Designing a nanobody against a Niveispirillum plasmid stabilization protein

The target is a plasmid stabilization protein from Niveispirillum, or possibly one domain of it.

Target sequence: MASYEFSALAEEDALDIWCHIAADRPLAADRMLSRIHQAATRCAAFPGLGRRRLELSDDARVLPVDSYLLIYHAVPTGIIIDRILHAARDIDTEFSE

Starting nanobody sequence: QVQLQESGGGLVQAGGSLRLSCAASERTDSIHVMGWFRQAPGREREFLAQIDLKYGTTYYAESVKDRTTISRDNAKNTVYLEMNNLNADDTGIYFCAASELPVAFGERFYDYWGQGTQVTVSS

This is the structural model for those sequences.
């Protein structure tokens, strides 16, 4: 079965998102993490689901999840989640260089 | 099925330290995160720490982060919890848990649980 993995930066992104929401709304933080996992599972099964974003890299794809972007690339076993960034705020800064 | 076995519990003097071990019966490629929880009598289960088995990245509950260390030994399929400066509030059953998800953080995201090991802190 196709699977997904997180990069080290994507794990940090997920922790930051969860902690930010959980400060006031622990159940909402858990729901957001569940939505991220569900989206990652779908992208692992259908790697072409996200739109190609060649300005980020040759193989980058992006799928919106609520107000966040799931940025990933395909590998033989499924996908690797590279980053999870806020849609309007973080994308150019995090991929500079 | 992955089976988790805790060890290292028992009676500890106040001000002392504990070191718990959790051995997985077999580390499979599907286990990404292991963590520690505890439950005092009459209280809800409390998250303490987790470690990512691939990168070694750790996350700690704020209430214990200054005196707690989680670590791993991948060769032995084992994770450890060390906690210093124990007091009576640390008495409880300590559980090892594991997740097939690459990130977990909350109790509901852990798939496998040990039976727990009792830690009792005496004054």
């Amino acid at each position: 079965m196709a699977s997904y993995e997180f990069s080290a930066l994507a794990e940090e992104d997920a922790l930051d998102i969860w902690c930010h929401i959980a400060a006031d709304r622990p159940l909402a933080a858990d729901r957001m993490l569940s939505r991220i996992h569900q989206a990652a599972t779908r992208c692992a099964a259908f790697p072409g689901l996200g739109r190609r974003r060649l300005e980020l890299s040759d193989d980058a794809r992006v799928l919106p999840v609520d107000s966040y972007l799931l940025i990933y690339h395909a590998v033989p076993t499924g996908i690797i989640i590279d980053r999870i960034l806020h849609a309007a705020r973080d994308i150019d800064t995090e991929f500079s260089e | 099925q992955v089976q988790l076995q805790e060890s290292g519990g028992g009676l500890v003097q106040a001000g002392g330290s504990l070191r718990l071990s959790c051995a997985a019966s077999e580390r499979t490629d599907s286990i990404h995160v292991m963590g520690w929880f505890r439950q005092a009598p009459g209280r809800e289960r409390e998250f303490l720490a987790q470690i990512d088995l691939k990168y070694g990245t750790t996350y700690y509950a704020e209430s214990v982060k200054d005196r707690t260390t989680i670590s791993r030994d991948n060769a032995k399929n084992t994770v450890y919890l060390e906690m210093n400066n124990l007091n009576a509030d640390d008495t409880g059953i300590y559980f090892c848990a594991a997740s097939e998800l690459p990130v977990a953080f909350g109790e509901r995201f852990y798939d496998y649980w040990g039976q727990g090991t009792q830690v009792t802190v005496s004054s």

The site spans target strand residues Y4, E5 and F6 and helical residues from E11 to H37. Each chain is numbered sequentially, without an antibody numbering scheme. All structures and binding effects here are computed, not measured. Each trial changes the incumbent, the best design so far.

What does F109L do in the binder's CDR3 loop, where F109 packs against target D30, L33 and S34?

Prediction: The change is predicted to stabilize the complex and is carried forward. L109 keeps L33 and S34 but leaves D30, so a smaller hydrophobic side chain may fit this helix better. Elsewhere, binder P102 gains contact with target H37, while binder Y55 loses its hold on target F6, S7 and A8.

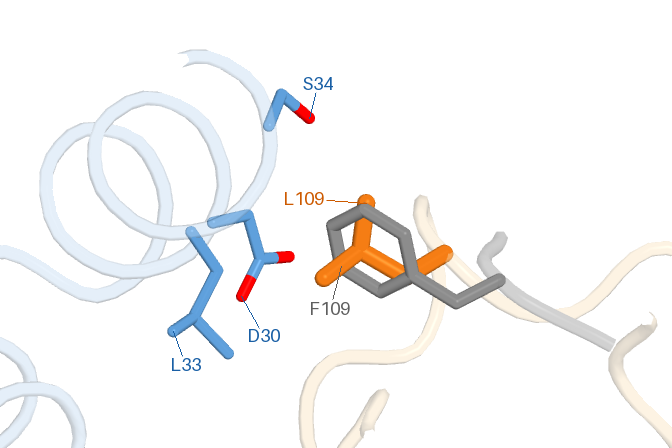
F109L beside target D30, L33 and S34, with the old side chain gray, the new one orange and target residues blue. Here and below, any dashes link polar atoms that lie close in one sampled model; the description keeps to bonds found in a majority of the models.

What about Y59M in CDR2 with G106F in CDR3? Y59 only grazes target L15, as G106 does target W18 and D30.

Prediction: Predicted binding is much weaker, and no reliable pose emerges. Replacing glycine with a large ring may crowd or distort the loop, but neither change is tested alone.

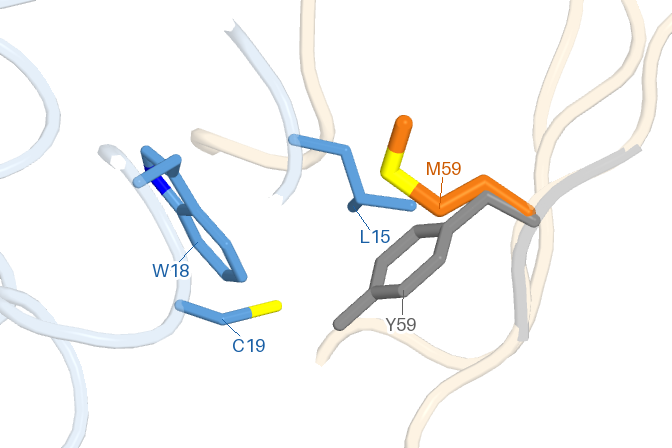
Y59M laid onto the earlier design's pose, near target L15, W18 and C19.

How do T57Y and F105L fare together? T57, in CDR2, brushes target E11, while F105, in CDR3, rests against target A14, L15, W18 and L33.

Prediction: The pair brings a large predicted loss, with the binder's placement uncertain. Tyrosine may be too bulky beside E11, though this trial cannot separate the two changes.

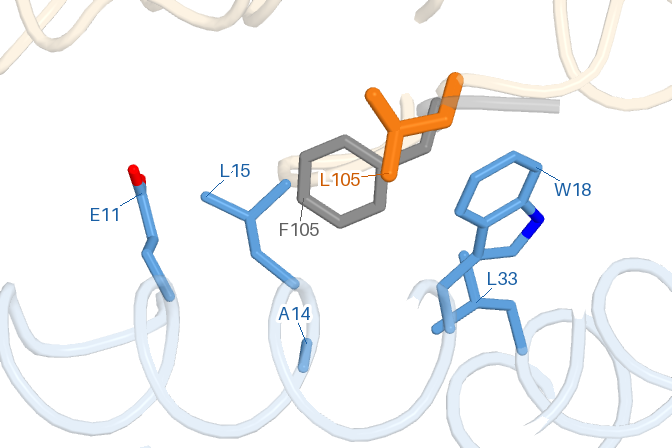
F105L among target E11, A14, L15, W18 and L33.

What happens with L101M, at a CDR3 residue lying against target H37?

Prediction: This design is predicted to bind more weakly. M101 still meets H37, but binder P102 loses that contact and binder F105 loses target A14, despite new contacts from binder Y55 and V103. The longer, more flexible chain may shift the loop.

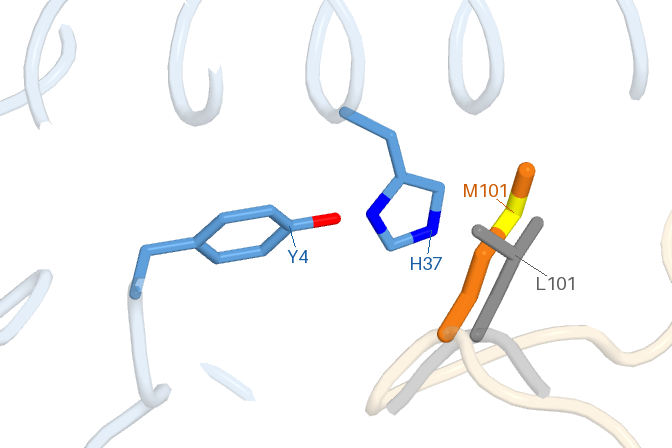
L101M beside target Y4 and H37.

What if F105E puts a carboxylate where the binder's ring contacts target A14, L15, W18 and L33?

Prediction: The change is computed to be strongly unfavorable and yields no dependable pose. Burying a charge in this hydrophobic patch probably costs its hydration and offers no partner in return.

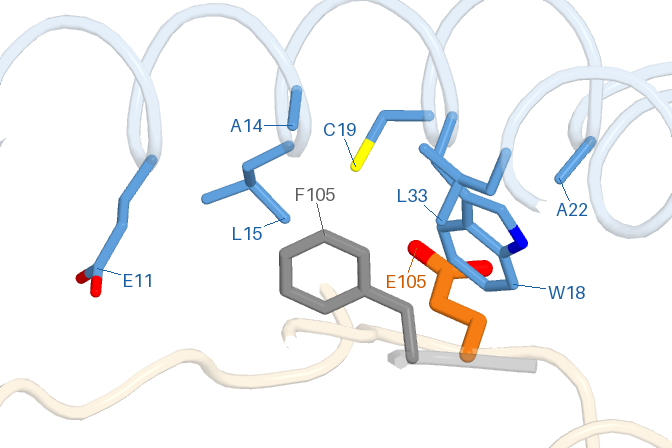
F105E laid onto the earlier design's pose, near target A14, L15, W18 and L33.

What follows from D52K and T57S in CDR2? D52 sits close to the like-charged target E11, which T57 touches only lightly.

Prediction: Predicted binding is stronger, and both changes enter the incumbent. K52 packs against E11 and forms a salt bridge with it, while S57 makes no steady target contact. Turning repulsion into attraction is the likely reason, although the lysine is not tested alone.

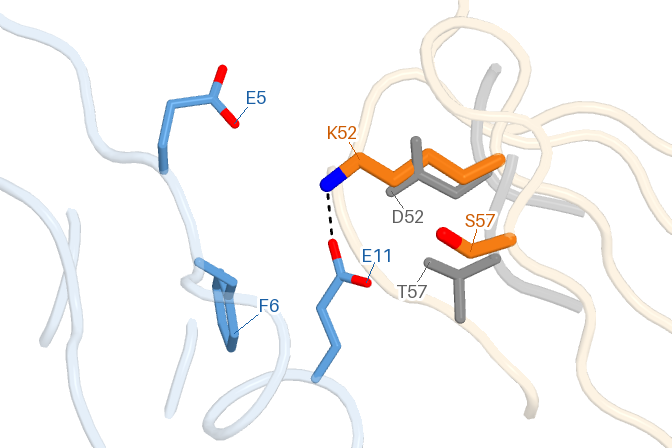
D52K and T57S near target E5, F6 and E11.

How does L109V affect a position that rests on target L33 and S34?

Prediction: It is predicted to destabilize the complex greatly, leaving the pose unresolved. Valine is shorter and branches next to the backbone, so it may fail to reach the helix.

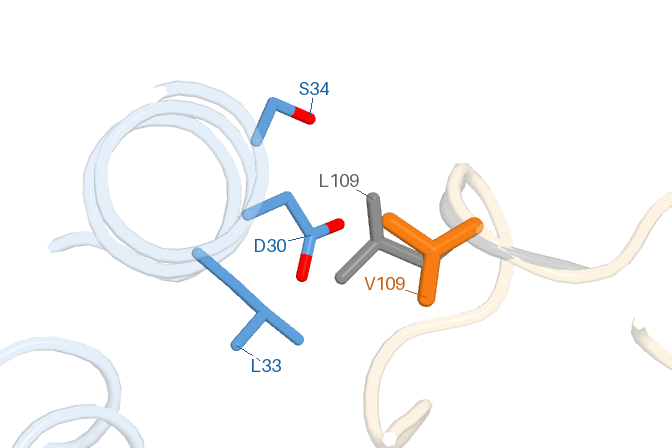
L109V near target D30, L33 and S34.

What about Y59F with L109F? In the incumbent, Y59 hydrogen-bonds to target E11 and packs against L15, while L109 contacts target L33 and S34.

Prediction: The result is a large predicted loss. F59 keeps only L15, and F109 adds D30. Binder R108 loses its packing on target L27 and both its salt bridge and backbone hydrogen bond with D30. The ring at 109 may displace its neighbor, but the change at 59 could also contribute.

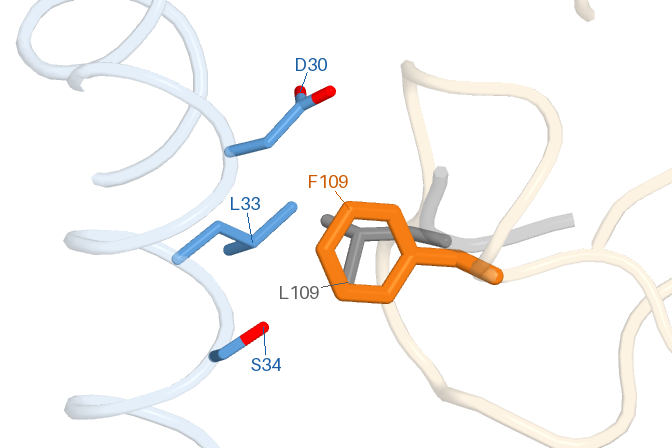
L109F beside target D30, L33 and S34.

What do Y59L and F105L do together? Y59 contacts target E11 and L15, and F105 covers target A14, L15, W18 and L33.

Prediction: The design is predicted to bind more tightly and becomes the incumbent. L59 packs against E11 and L15, and L105 retains all of the ring's partners. Binder S57 now hydrogen-bonds to E11, while binder V103 loses contact with it. The leucines may let the surfaces settle together better, though neither can be credited alone. Their success also points to T57Y as the likelier problem in the earlier pairing with F105L.

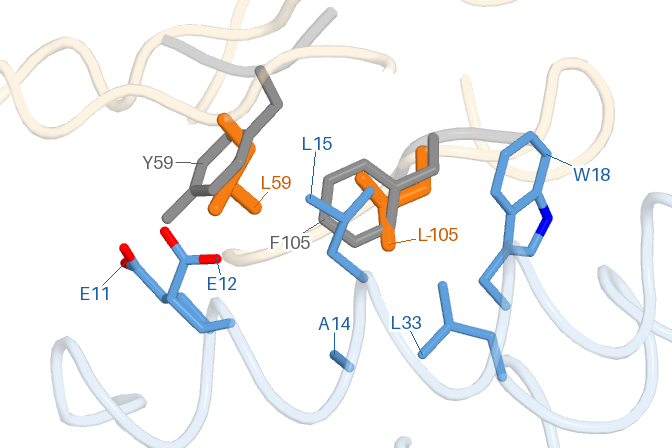
F105L and Y59L near target E11, A14, L15, W18 and L33.

How does the binder respond to E107Q and L109Y? E107, in CDR3, skims target D30, and L109 lies against target L33 and S34.

Prediction: The pair is computed to be highly unfavorable, with no trustworthy pose. Tyrosine may be too large or polar for this spot, and losing the charge at 107 may matter too.

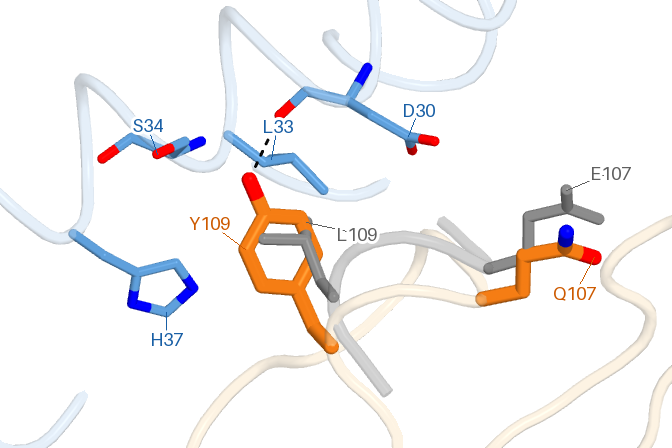
L109Y and E107Q near target D30, L33, S34 and H37.

What comes of L101K with R108M, both in CDR3? L101 contacts target H37. R108 packs against target L27 and D30, holding D30 through a salt bridge and a backbone hydrogen bond.

Prediction: Predicted binding is weaker. K101 still touches H37. M108 keeps the backbone bond and packs against D30 and R31, but loses L27 and the salt bridge. New contacts from binder V103 and E107 apparently do not compensate, although the two changes cannot be weighed separately.

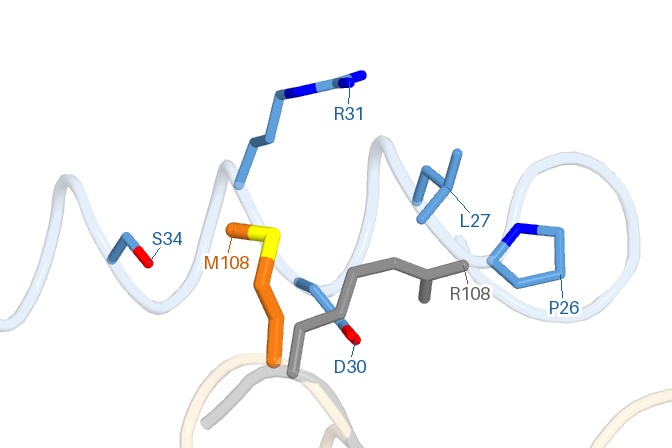
R108M near target L27, D30 and R31.

And E107D with R108L, where E107 has only a faint contact with target D30 and R108 engages both L27 and D30?

Prediction: These changes are predicted to destabilize the complex. D107 gains a backbone hydrogen bond with D30, and L108 preserves the arginine's packing and backbone bond. The missing salt bridge is a plausible cause, though shortening 107 may play a part.

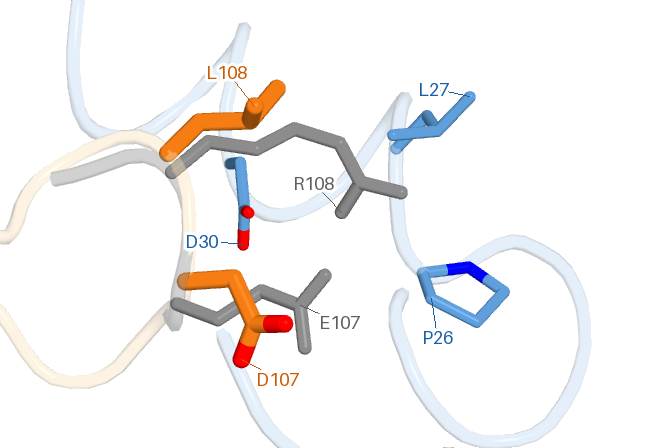
R108L and E107D near target P26, L27 and D30.

What happens when S57I joins L109F? S57 hydrogen-bonds to target E11, and L109 packs against target L33 and S34.

Prediction: The design is predicted to bind far more weakly, and its pose is unreliable. Isoleucine cannot supply the serine's hydroxyl, and phenylalanine at 109 has already fared worse than leucine. Both could contribute.

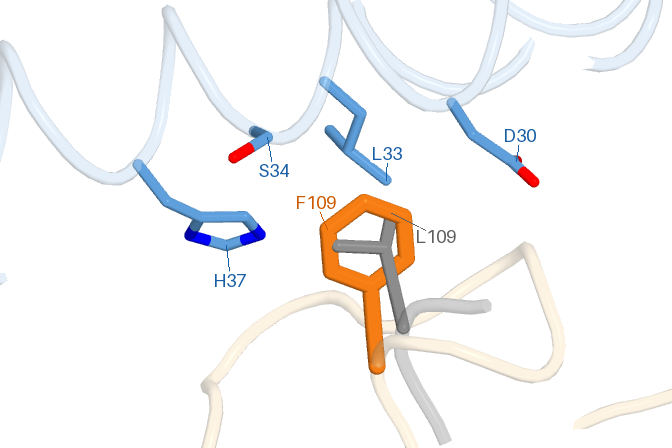
L109F near target D30, L33, S34 and H37.

What about L59M and L105D? L59 lies against target E11 and L15, and L105 against target A14, L15, W18 and L33.

Prediction: The predicted loss is large, and no convincing pose is found. Aspartate probably suffers in the hydrophobic patch as glutamate did, which leaves the effect of methionine unknown.

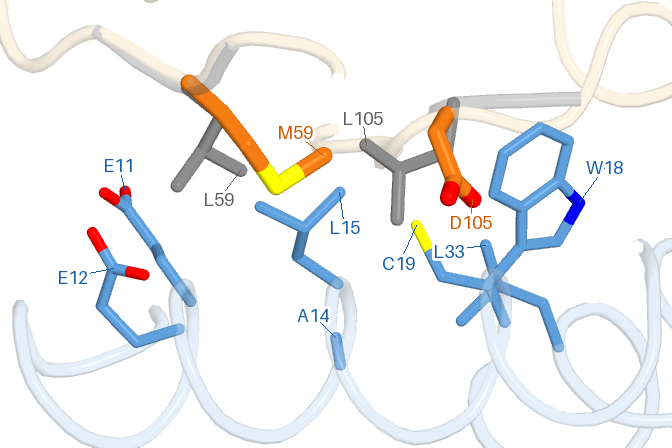
L105D and L59M laid onto the earlier design's pose, near target E11, A14, L15, W18 and L33.

What does E107G do to a residue that hardly contacts target D30?

Prediction: Predicted binding is much weaker. G107 remains just as marginal at D30, so the contacts do not explain the result. Glycine may loosen a loop shape that positions its neighbors.

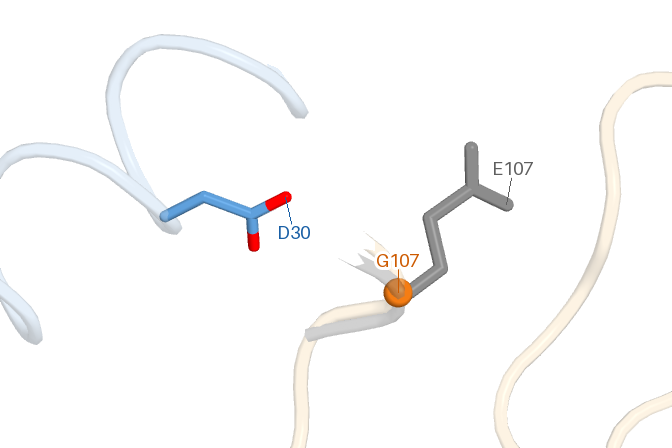
E107G beside target D30.

How does R108W fare, replacing the arginine that packs against target L27 and pairs its charge with D30?

Prediction: The change is computed to be unfavorable. W108 keeps the packing on L27 and D30 and the backbone hydrogen bond, but forms no salt bridge. With only this position changed, the result suggests that the positive charge matters.

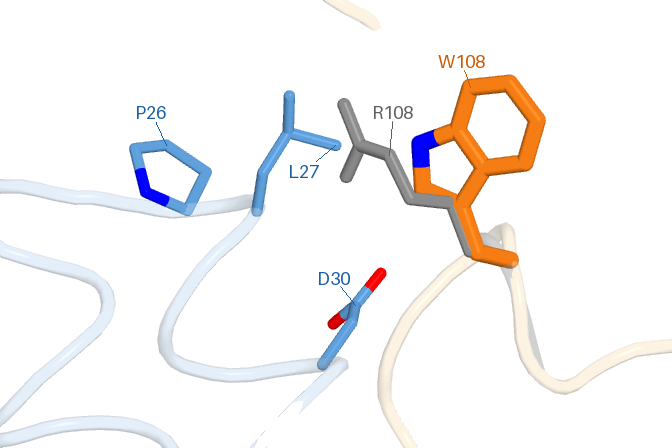
R108W near target P26, L27 and D30.

What is the effect of G106T, where the binder's glycine passes lightly by target W18 and D30?

Prediction: It is predicted to destabilize the complex severely, with no well-defined pose. As with phenylalanine here, the loop may lack room for a side chain or need backbone angles that glycine adopts most easily.

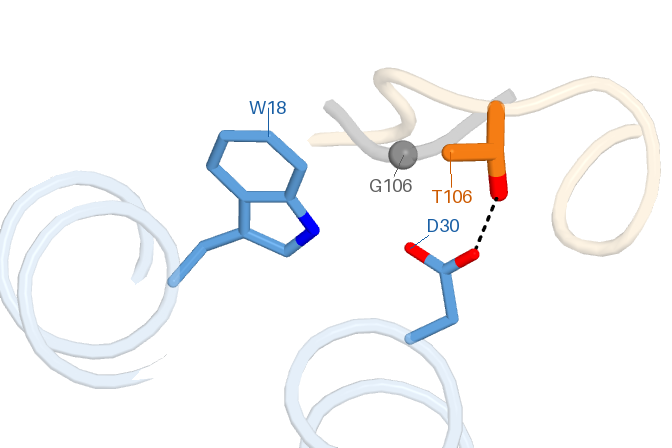
G106T near target W18 and D30.

The best design overall carries D52K, T57S, Y59L, F105L and F109L. Its modelled interface is confident, and its predicted binding is much stronger than that of the starting nanobody.

Final nanobody sequence: QVQLQESGGGLVQAGGSLRLSCAASERTDSIHVMGWFRQAPGREREFLAQIKLKYGSTLYAESVKDRTTISRDNAKNTVYLEMNNLNADDTGIYFCAASELPVALGERLYDYWGQGTQVTVSS

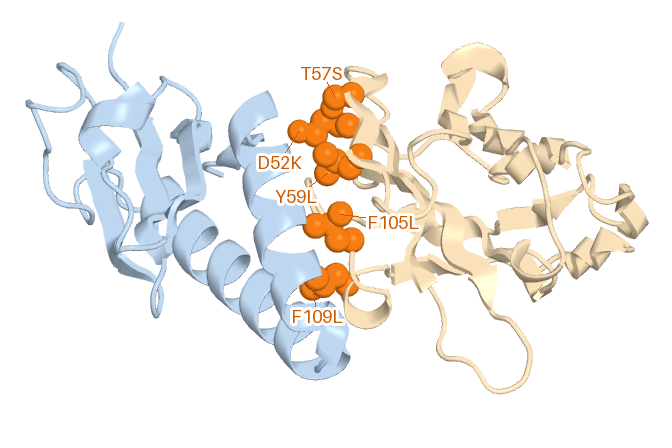
The whole final complex, with the target pale blue, the binder pale orange and side chains that differ from the start as orange spheres.

What does this target want from a binder? The predictions favor hydrophobic packing flanked by positive charges. Binder L105 covers target A14, L15, W18 and L33, with binder L59 on L15 and framework F47 on W18. Binder L109 fits against target L33 and S34, while binder L101, P102 and V103 together hold target Y4, F6 and H37. Around this core, binder K52 forms salt bridges with target E5 and E11, the small, polar S57 hydrogen-bonds to E11, and binder R108 pairs with target D30.

The predictions also favor keeping binder G106 and E107, despite their sparse contacts. They argue against acidic residues at 105, neutral ones at 108, methionine at 101, and valine or aromatic rings at 109. Bulky residues at 57 and an acid at 52 also look unfavorable, though that evidence comes only from paired changes.